Target, the DUF6471 domain-containing protein of Herbaspirillum rubrisubalbicans: MHLGQRNSCVSTEVYDSPKISKYKVIVSENFVSWVNLAARVVRVVLARKDITYGELVKGLEQYGHSESEKSLASRVATGRVRVSLLLQILHVSGVELPALWKPSSTNTKNWEKHAQSVIAAEMAFSRYVDRDEVIRKLVSLGAGFTEKTLDGYIKGGTLFLPVFLRLLFILRSPSLEMFLDYSDVVEAATMDVQSGNEHQD

Starting minibinder: MLEVSKRVFLRFRRLVRRFKRAVDRGDRRRARRIYRRLKRFIRRNFGLSPEELMFLQLEAPDGSSEPVGEAVLEV

Folding the sequences together gives this model.
């Protein structure tokens, strides 16, 4: 209930401020932007094929994903889409996959295994061979997981879409531009840096 | 942006770190319990809705910064 006490007012030119500690809770505009980009990927896919959420829900049920239209739309809007679900959406929608995401096998639809292979293919295609540096960069782009958890997500193919988009950006993957304007992704990637007073190296 | 007291900040940060640790361990029941405490905390202390939790970032006077972030998506 209690709000901050002081904002910038007119006042004396110099305050003795060593006694005033500033602890802040802010909205991360960077994180909001990545969630919005993830939702946009799904909306672009649906728009390309003129598919409603109702039609998408019906298609997903054939592959064992049972969810109401309202629940699915909410999941997309909040970034609760793992790569495996994105791949299911692409399949049901009939949208052509980026070359790196195409399955190497025509066997059973194991969406988690497909997601794992997609992430592995993206990592292998990149000239960026240091996995630990990639994980550190994910954290610096605002991913809200520990490095250990991110490593597990990469190996297991269980990344959420907002984090996966950060990964594709770090890897400079050509797959990003099949769904998004690169300038919008760059804007999201640089947002926290521009909002702070902190110096960039 | 909300300026908060040191006491409120440190309590919030501790809850966030406990939450992230529970998520990291895969302890879903504990993570959900702490998540409910976090939602209540931000409503009572910051006047924020539950949907805003995952977008929050803690900034200390020493310049250190810590997001709540995607860990919320696991619950």

All structures and effects on binding below were predicted by computation rather than measured.

## Trial 1: V4Y

The binder's Val4, in its first strand, paired backbones with target Tyr23 and rested against Tyr23 and Val25. V4Y was flagged for a possible loss of predicted affinity and discarded. No reliable binding pose emerged, perhaps because an aromatic ring crowded the paired strands.

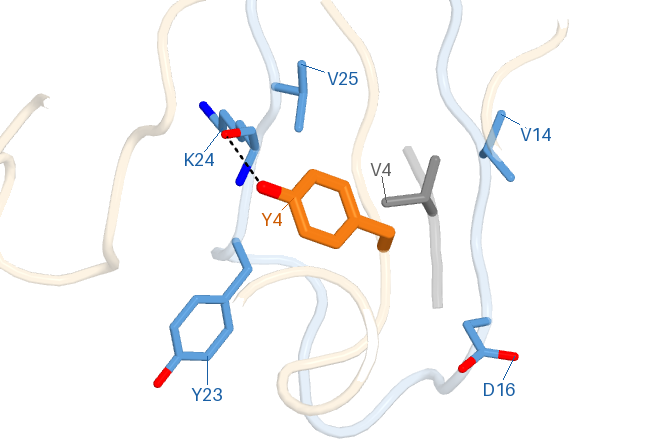
V4Y near target Tyr23, Lys24 and Val25, with the old side chain gray, the new one orange and target residues blue. In every panel, a dashed line is a polar contact in that particular model; a bond that most other predictions lack is treated as absent in the text.

## Trial 2: F9E

Phe9, in the binder's first helix, lay against target Tyr23. For the F9E variant, predicted binding strength shrank. Its placement was uncertain, and a carboxylate was probably a poor substitute for aromatic packing.

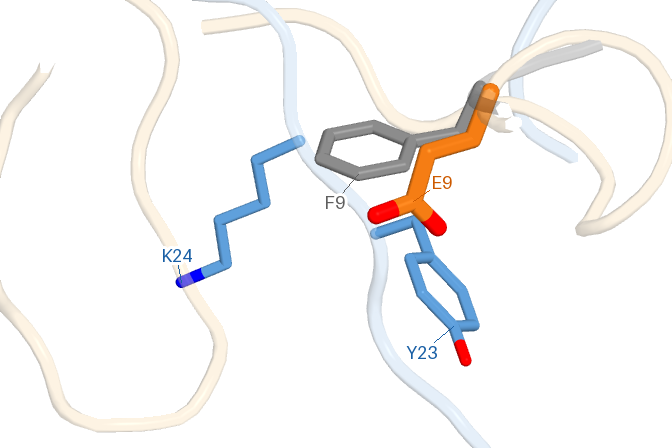
F9E laid onto the parent pose, beside target Tyr23 and Lys24.

## Trial 3: L56M

Leu56, in the binder's second strand, contacted target Val25. L56M rendered the binder less potent in modelled binding. The complex was poorly defined, so flexible, unbranched methionine may have supported the strand less well.

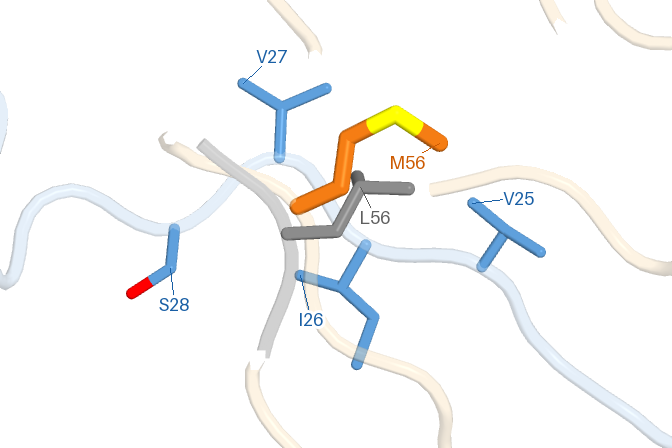
L56M beside target Val25, Ile26, Val27 and Ser28.

## Trial 4: G69I

Gly69, in the binder's fourth helix, grazed target Phe31 and Gly144. By the model's reckoning, G69I gave a weaker binder than the parent sequence. No dependable pose was found, possibly because isoleucine needed more room than was available.

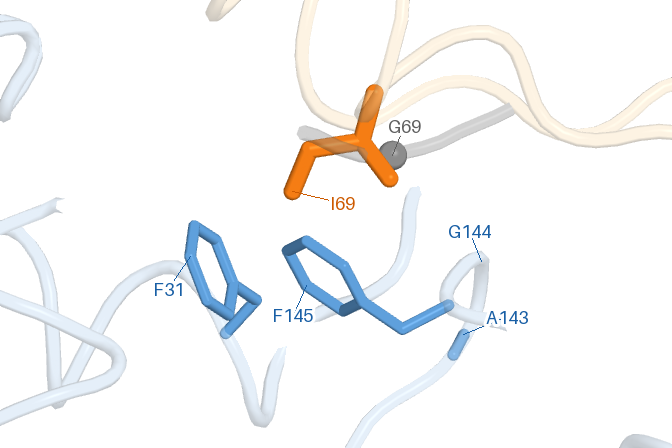
G69I near target Phe31, Gly144 and Phe145.

## Trial 5: L73H

Leu73, in the binder's fourth helix, leaned on target Arg80 and Phe160, and its backbone hydrogen-bonded to Arg80. The binder with L73H was expected to bind less avidly than the parent sequence. Its contacts were uncertain, but polar histidine plausibly packed less well against the phenyl ring and arginine's aliphatic stem.

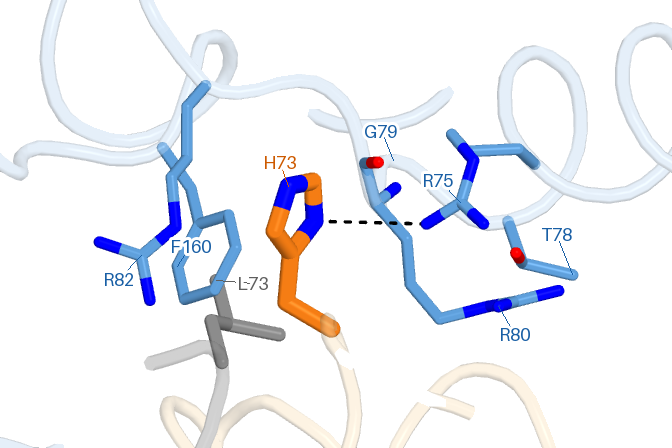
L73H among target Arg75, Arg80, Arg82 and Phe160.

## Trial 6: S5I

The binder's loop residue Ser5 only brushed target Tyr23. Computed against the parent sequence, S5I was negative for binding, and the starting design remained the parent. The variant could not be placed reliably, and serine's marginal contact did not explain why.

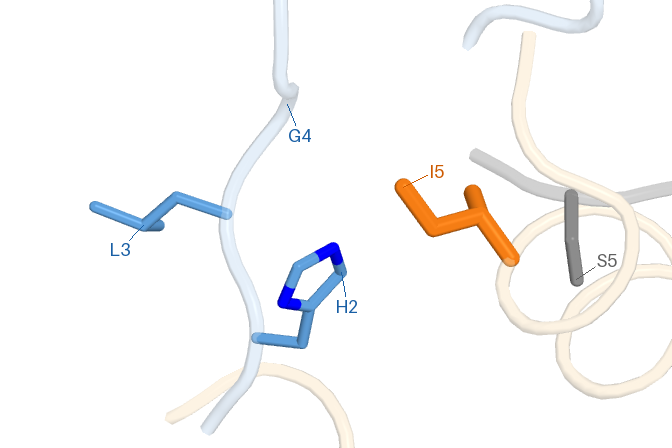
S5I laid onto the parent pose, with target His2, Leu3 and Gly4.

## Trial 7: E52A

Glu52, in the binder's third helix, had no persistent target contact. E52A was flagged for a possible gain in predicted affinity and carried forward.

Alanine made no lasting contact either. Elsewhere, binder Glu3 gained a salt bridge to target Lys22, while binder Glu70 and Leu73 gained packing against target Gly144 and Phe31, respectively. Hydrogen bonds from binder Asp24 to target Thr146 and from binder Leu73 to target Arg80 disappeared. The benefit was probably indirect, perhaps through helix stabilization or charge removal.

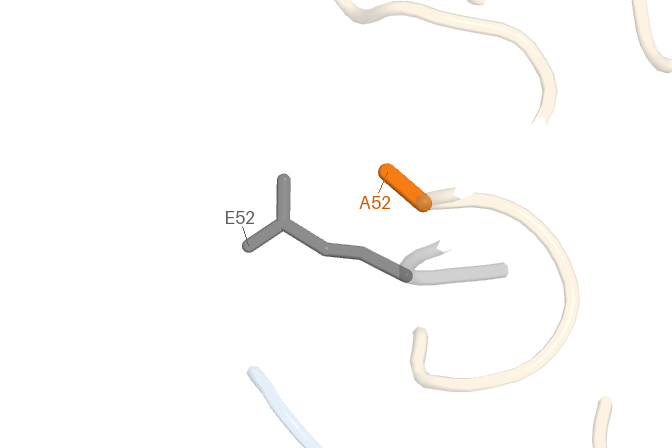
E52A, with no target residue close enough to be drawn.

## Trial 8: S65T

Ser65, in the binder's third strand, skimmed target Val193 and Gln194. For the S65T variant, predicted binding strength stayed about level, and the replacement was not kept. Threonine found no stable partner, suggesting a peripheral position, although binder Glu59 moved its packing from target Ile26 to Lys24.

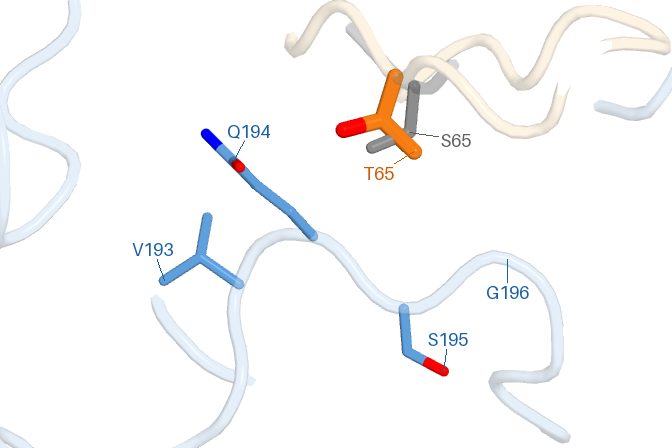
S65T near target Val193 and Gln194.

## Trial 9: L56I

The binder's strand residue Leu56 still rested on target Val25. L56I rendered the binder far more potent in modelled binding and joined E52A in the parent sequence.

Isoleucine reached both Val25 and Val27 of the target, and the pose shifted. Binder Leu48 met target Val27, and binder Glu51 and Ala52 met target Phe31, while binder Met1, Phe12 and Asp24 lost contacts with target Ile26, Val25 and Thr149, respectively. Unlike leucine and methionine, isoleucine is β-branched and favors strands, which may have steadied it against the target's hydrophobic edge.

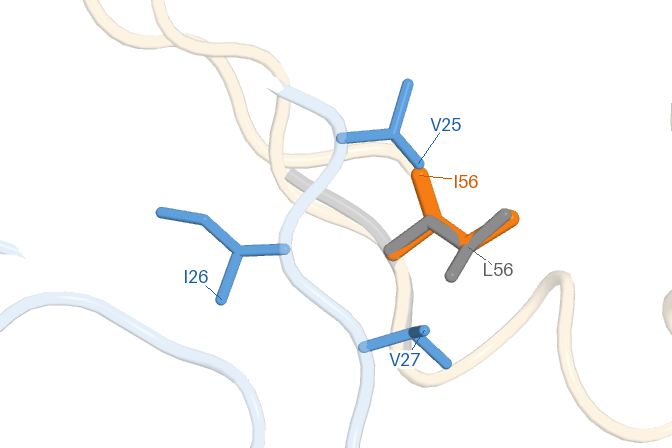
L56I beside target Val25, Ile26 and Val27, with the old binder laid onto the new pose.

## Trial 10: F55K

Phe55, in the binder's third helix, nestled among target Phe31, Val35, Phe145 and Pro162. By the model's reckoning, F55K gave a much weaker binder than the parent sequence. In a shifted pose, lysine touched target Val27 and Val32 and paired backbones with Ser28, while binder Glu51 and Ala52 left target Phe31. A charged side chain apparently could not replace the ring in this hydrophobic pocket.

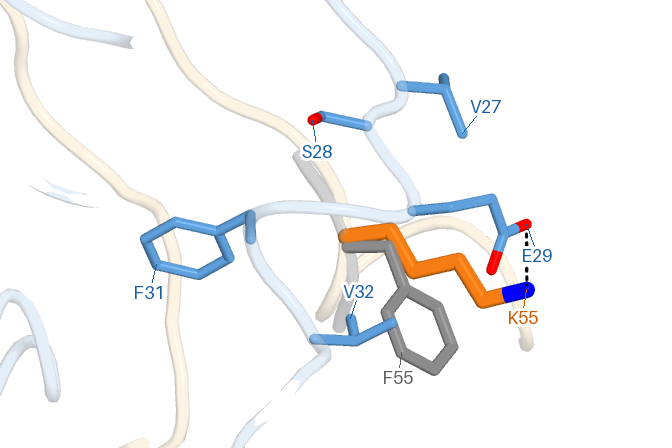
F55K near target Val27, Ser28, Phe31 and Val32, with the old binder laid onto the new pose.

## Trial 11: E74R

Glu74, in the binder's fourth helix, formed a salt bridge with target Arg82. The binder with E74R was expected to bind far less avidly than the parent sequence. No trustworthy pose remained, plausibly because charge reversal turned attraction into repulsion.

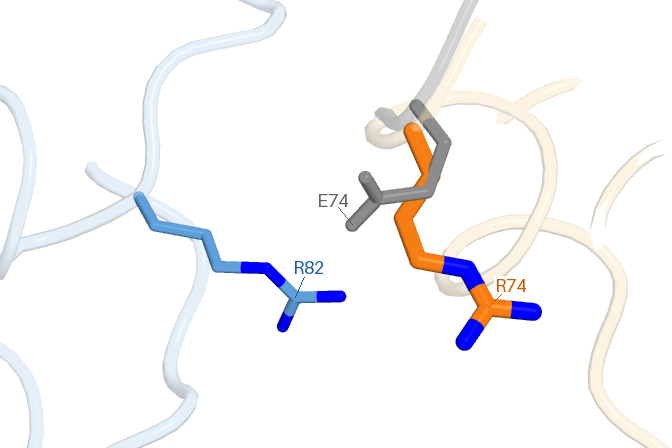
E74R laid onto the parent pose, beside target Arg82.

## Trial 12: M1E

The binder's terminal Met1 lay along target Lys24. Computed against the parent sequence, M1E was essentially flat for binding and was not retained. Glutamate kept the packing and added a salt bridge to that lysine, but an ion pair at a presumably mobile, solvated terminus may be worth little.

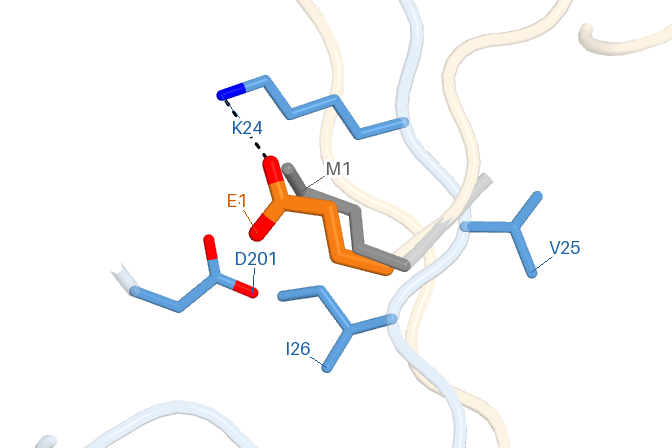
M1E near target Lys24, Val25 and Ile26.

## Trial 13: V4F

Binder Val4 still paired backbones with target Tyr23 and contacted Tyr23 and Val25. V4F was flagged for a possible large loss of predicted affinity. Phenylalanine touched only target Val25, losing both packing and backbone pairing with Tyr23. Together with V4Y, this suggested that aromatic rings were too bulky here, with or without a hydroxyl.

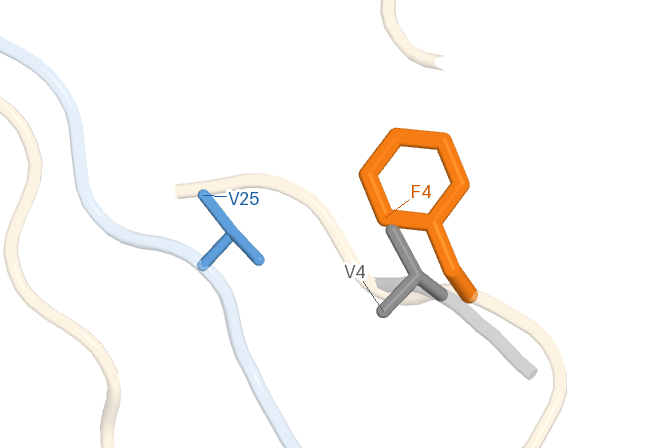
V4F beside target Val25, with the old binder laid onto the new pose.

## Trial 14: M54I

Met54, in the binder's third helix, lay across target Gly79, Arg80 and Phe160. For the M54I variant, predicted binding strength shrank sharply. Its binding mode was unresolved; isoleucine may have lacked methionine's reach, and β-branching generally suits helices less than strands.

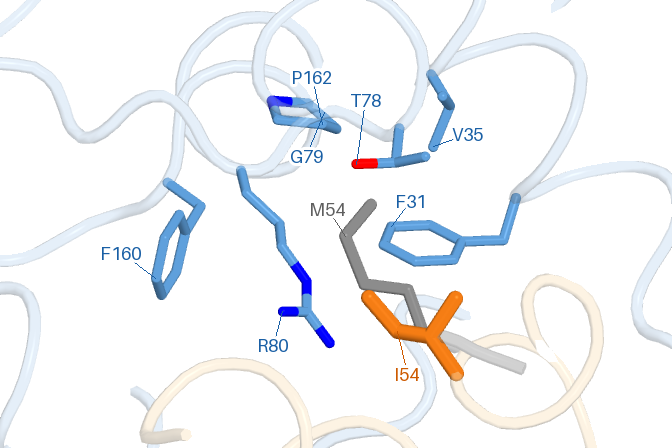
M54I among target Phe31, Gly79, Arg80 and Phe160.

## Trial 15: E51N

Glu51, in the same binder helix, contacted target Phe31. E51N rendered the binder far less potent in modelled binding. Asparagine touched target Val35 and Thr78 and hydrogen-bonded to the Ala77 backbone. However, the pose shifted, separating binder Phe55 from target Pro162 and breaking binder Gln57's hydrogen bonds to target Thr146. These losses probably outweighed the new contacts.

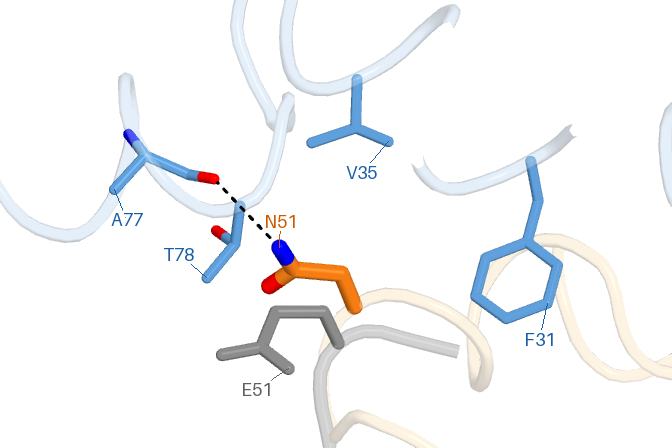
E51N near target Phe31, Val35, Ala77 and Thr78.

## Trial 16: E59H

Glu59, in the binder's second strand, paired backbones with target Lys24 and rested on Ile26. The binder with E59H was expected to bind much less avidly than the parent sequence. It could not be positioned with confidence. Histidine may have disturbed strand pairing or removed a useful negative charge near the target lysine.

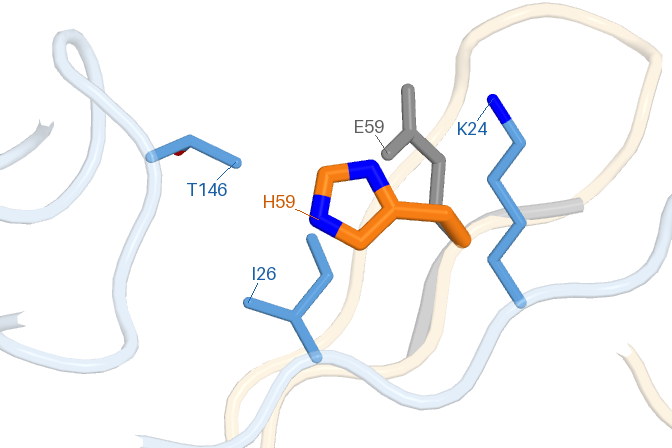
E59H laid onto the parent pose, with target Lys24, Ile26 and Thr146.

## Trial 17: Q57V

Gln57, in the binder's second strand, paired backbones with target Ile26, contacted Phe145, Thr146 and Thr149, and hydrogen-bonded to both threonines and the Thr146 backbone. Computed against the parent sequence, Q57V was strongly negative for binding. No convincing complex formed, probably because short, nonpolar valine could not supply the side-chain hydrogen bonds.

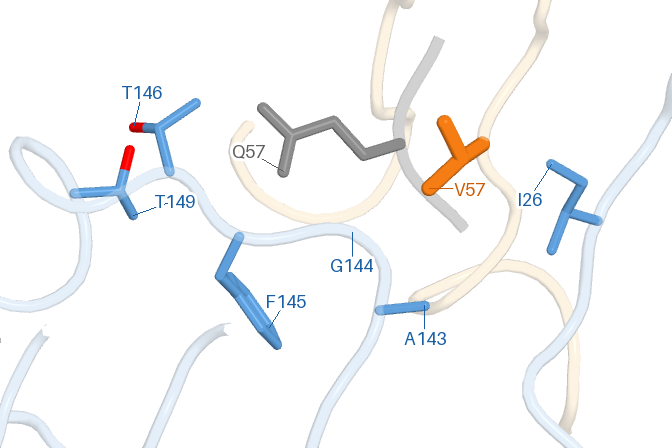
Q57V near target Ile26, Phe145, Thr146 and Thr149.

## Trial 18: Q57E

Binder Gln57 linked target Ile26 to the Phe145, Thr146 and Thr149 patch. Q57E was flagged for a possible gain in predicted affinity and carried forward. Glutamate preserved all these contacts, although binder Glu74 lost its salt bridge to target Arg82. The contacts alone did not explain the gain, but a similarly sized carboxylate may have accepted hydrogen bonds more strongly.

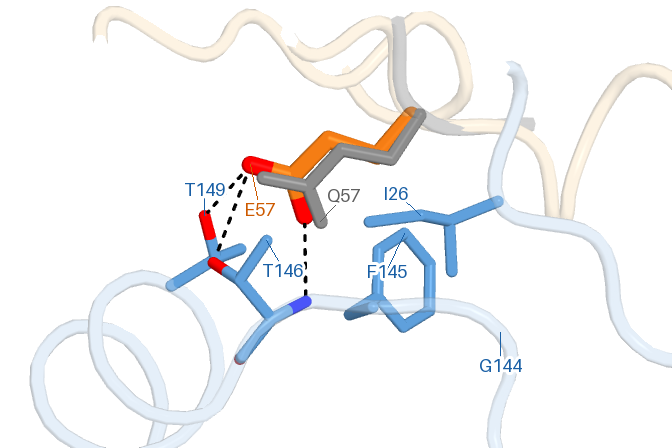
Q57E near target Ile26, Phe145, Thr146 and Thr149.

## What the predictions favored

The best design combined E52A, L56I and Q57E and was predicted to bind far better than the starting design.

Final sequence: MLEVSKRVFLRFRRLVRRFKRAVDRGDRRRARRIYRRLKRFIRRNFGLSPEALMFIELEAPDGSSEPVGEAVLEV

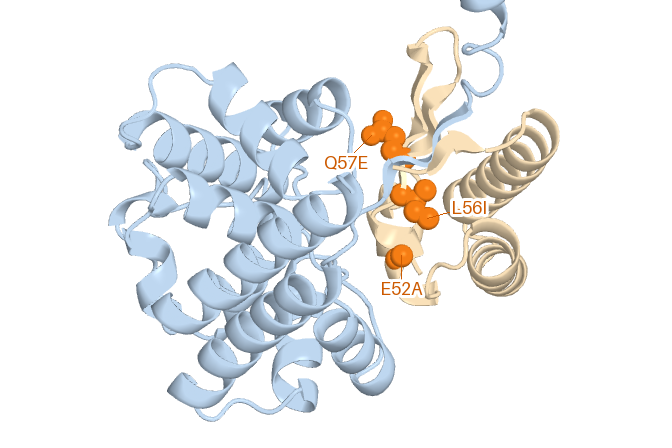
The final complex, with the target pale blue, the binder pale orange and side chains that differ from the start as orange spheres.

The predictions favored backbone pairing along target Tyr23 to Ser28, supported by compact valine at binder position 4, aromatic phenylalanine at 9, β-branched isoleucine at 56 and glutamate at 59. The target's hydrophobic surface around Phe31, Phe145 and Phe160 suited binder Met54, Phe55 and Leu73, with Glu51 and small Ala52 alongside. Target Thr146 and Thr149 called for a hydrogen-bond acceptor at binder position 57, preferably glutamate.

The predictions disfavored bulk at binder positions 4 and 69, charged or polar replacements at 9, 55 and 73, and positive charge at 74. They also argued against isoleucine at 5 or 54, asparagine at 51, methionine at 56, valine at 57 and histidine at 59.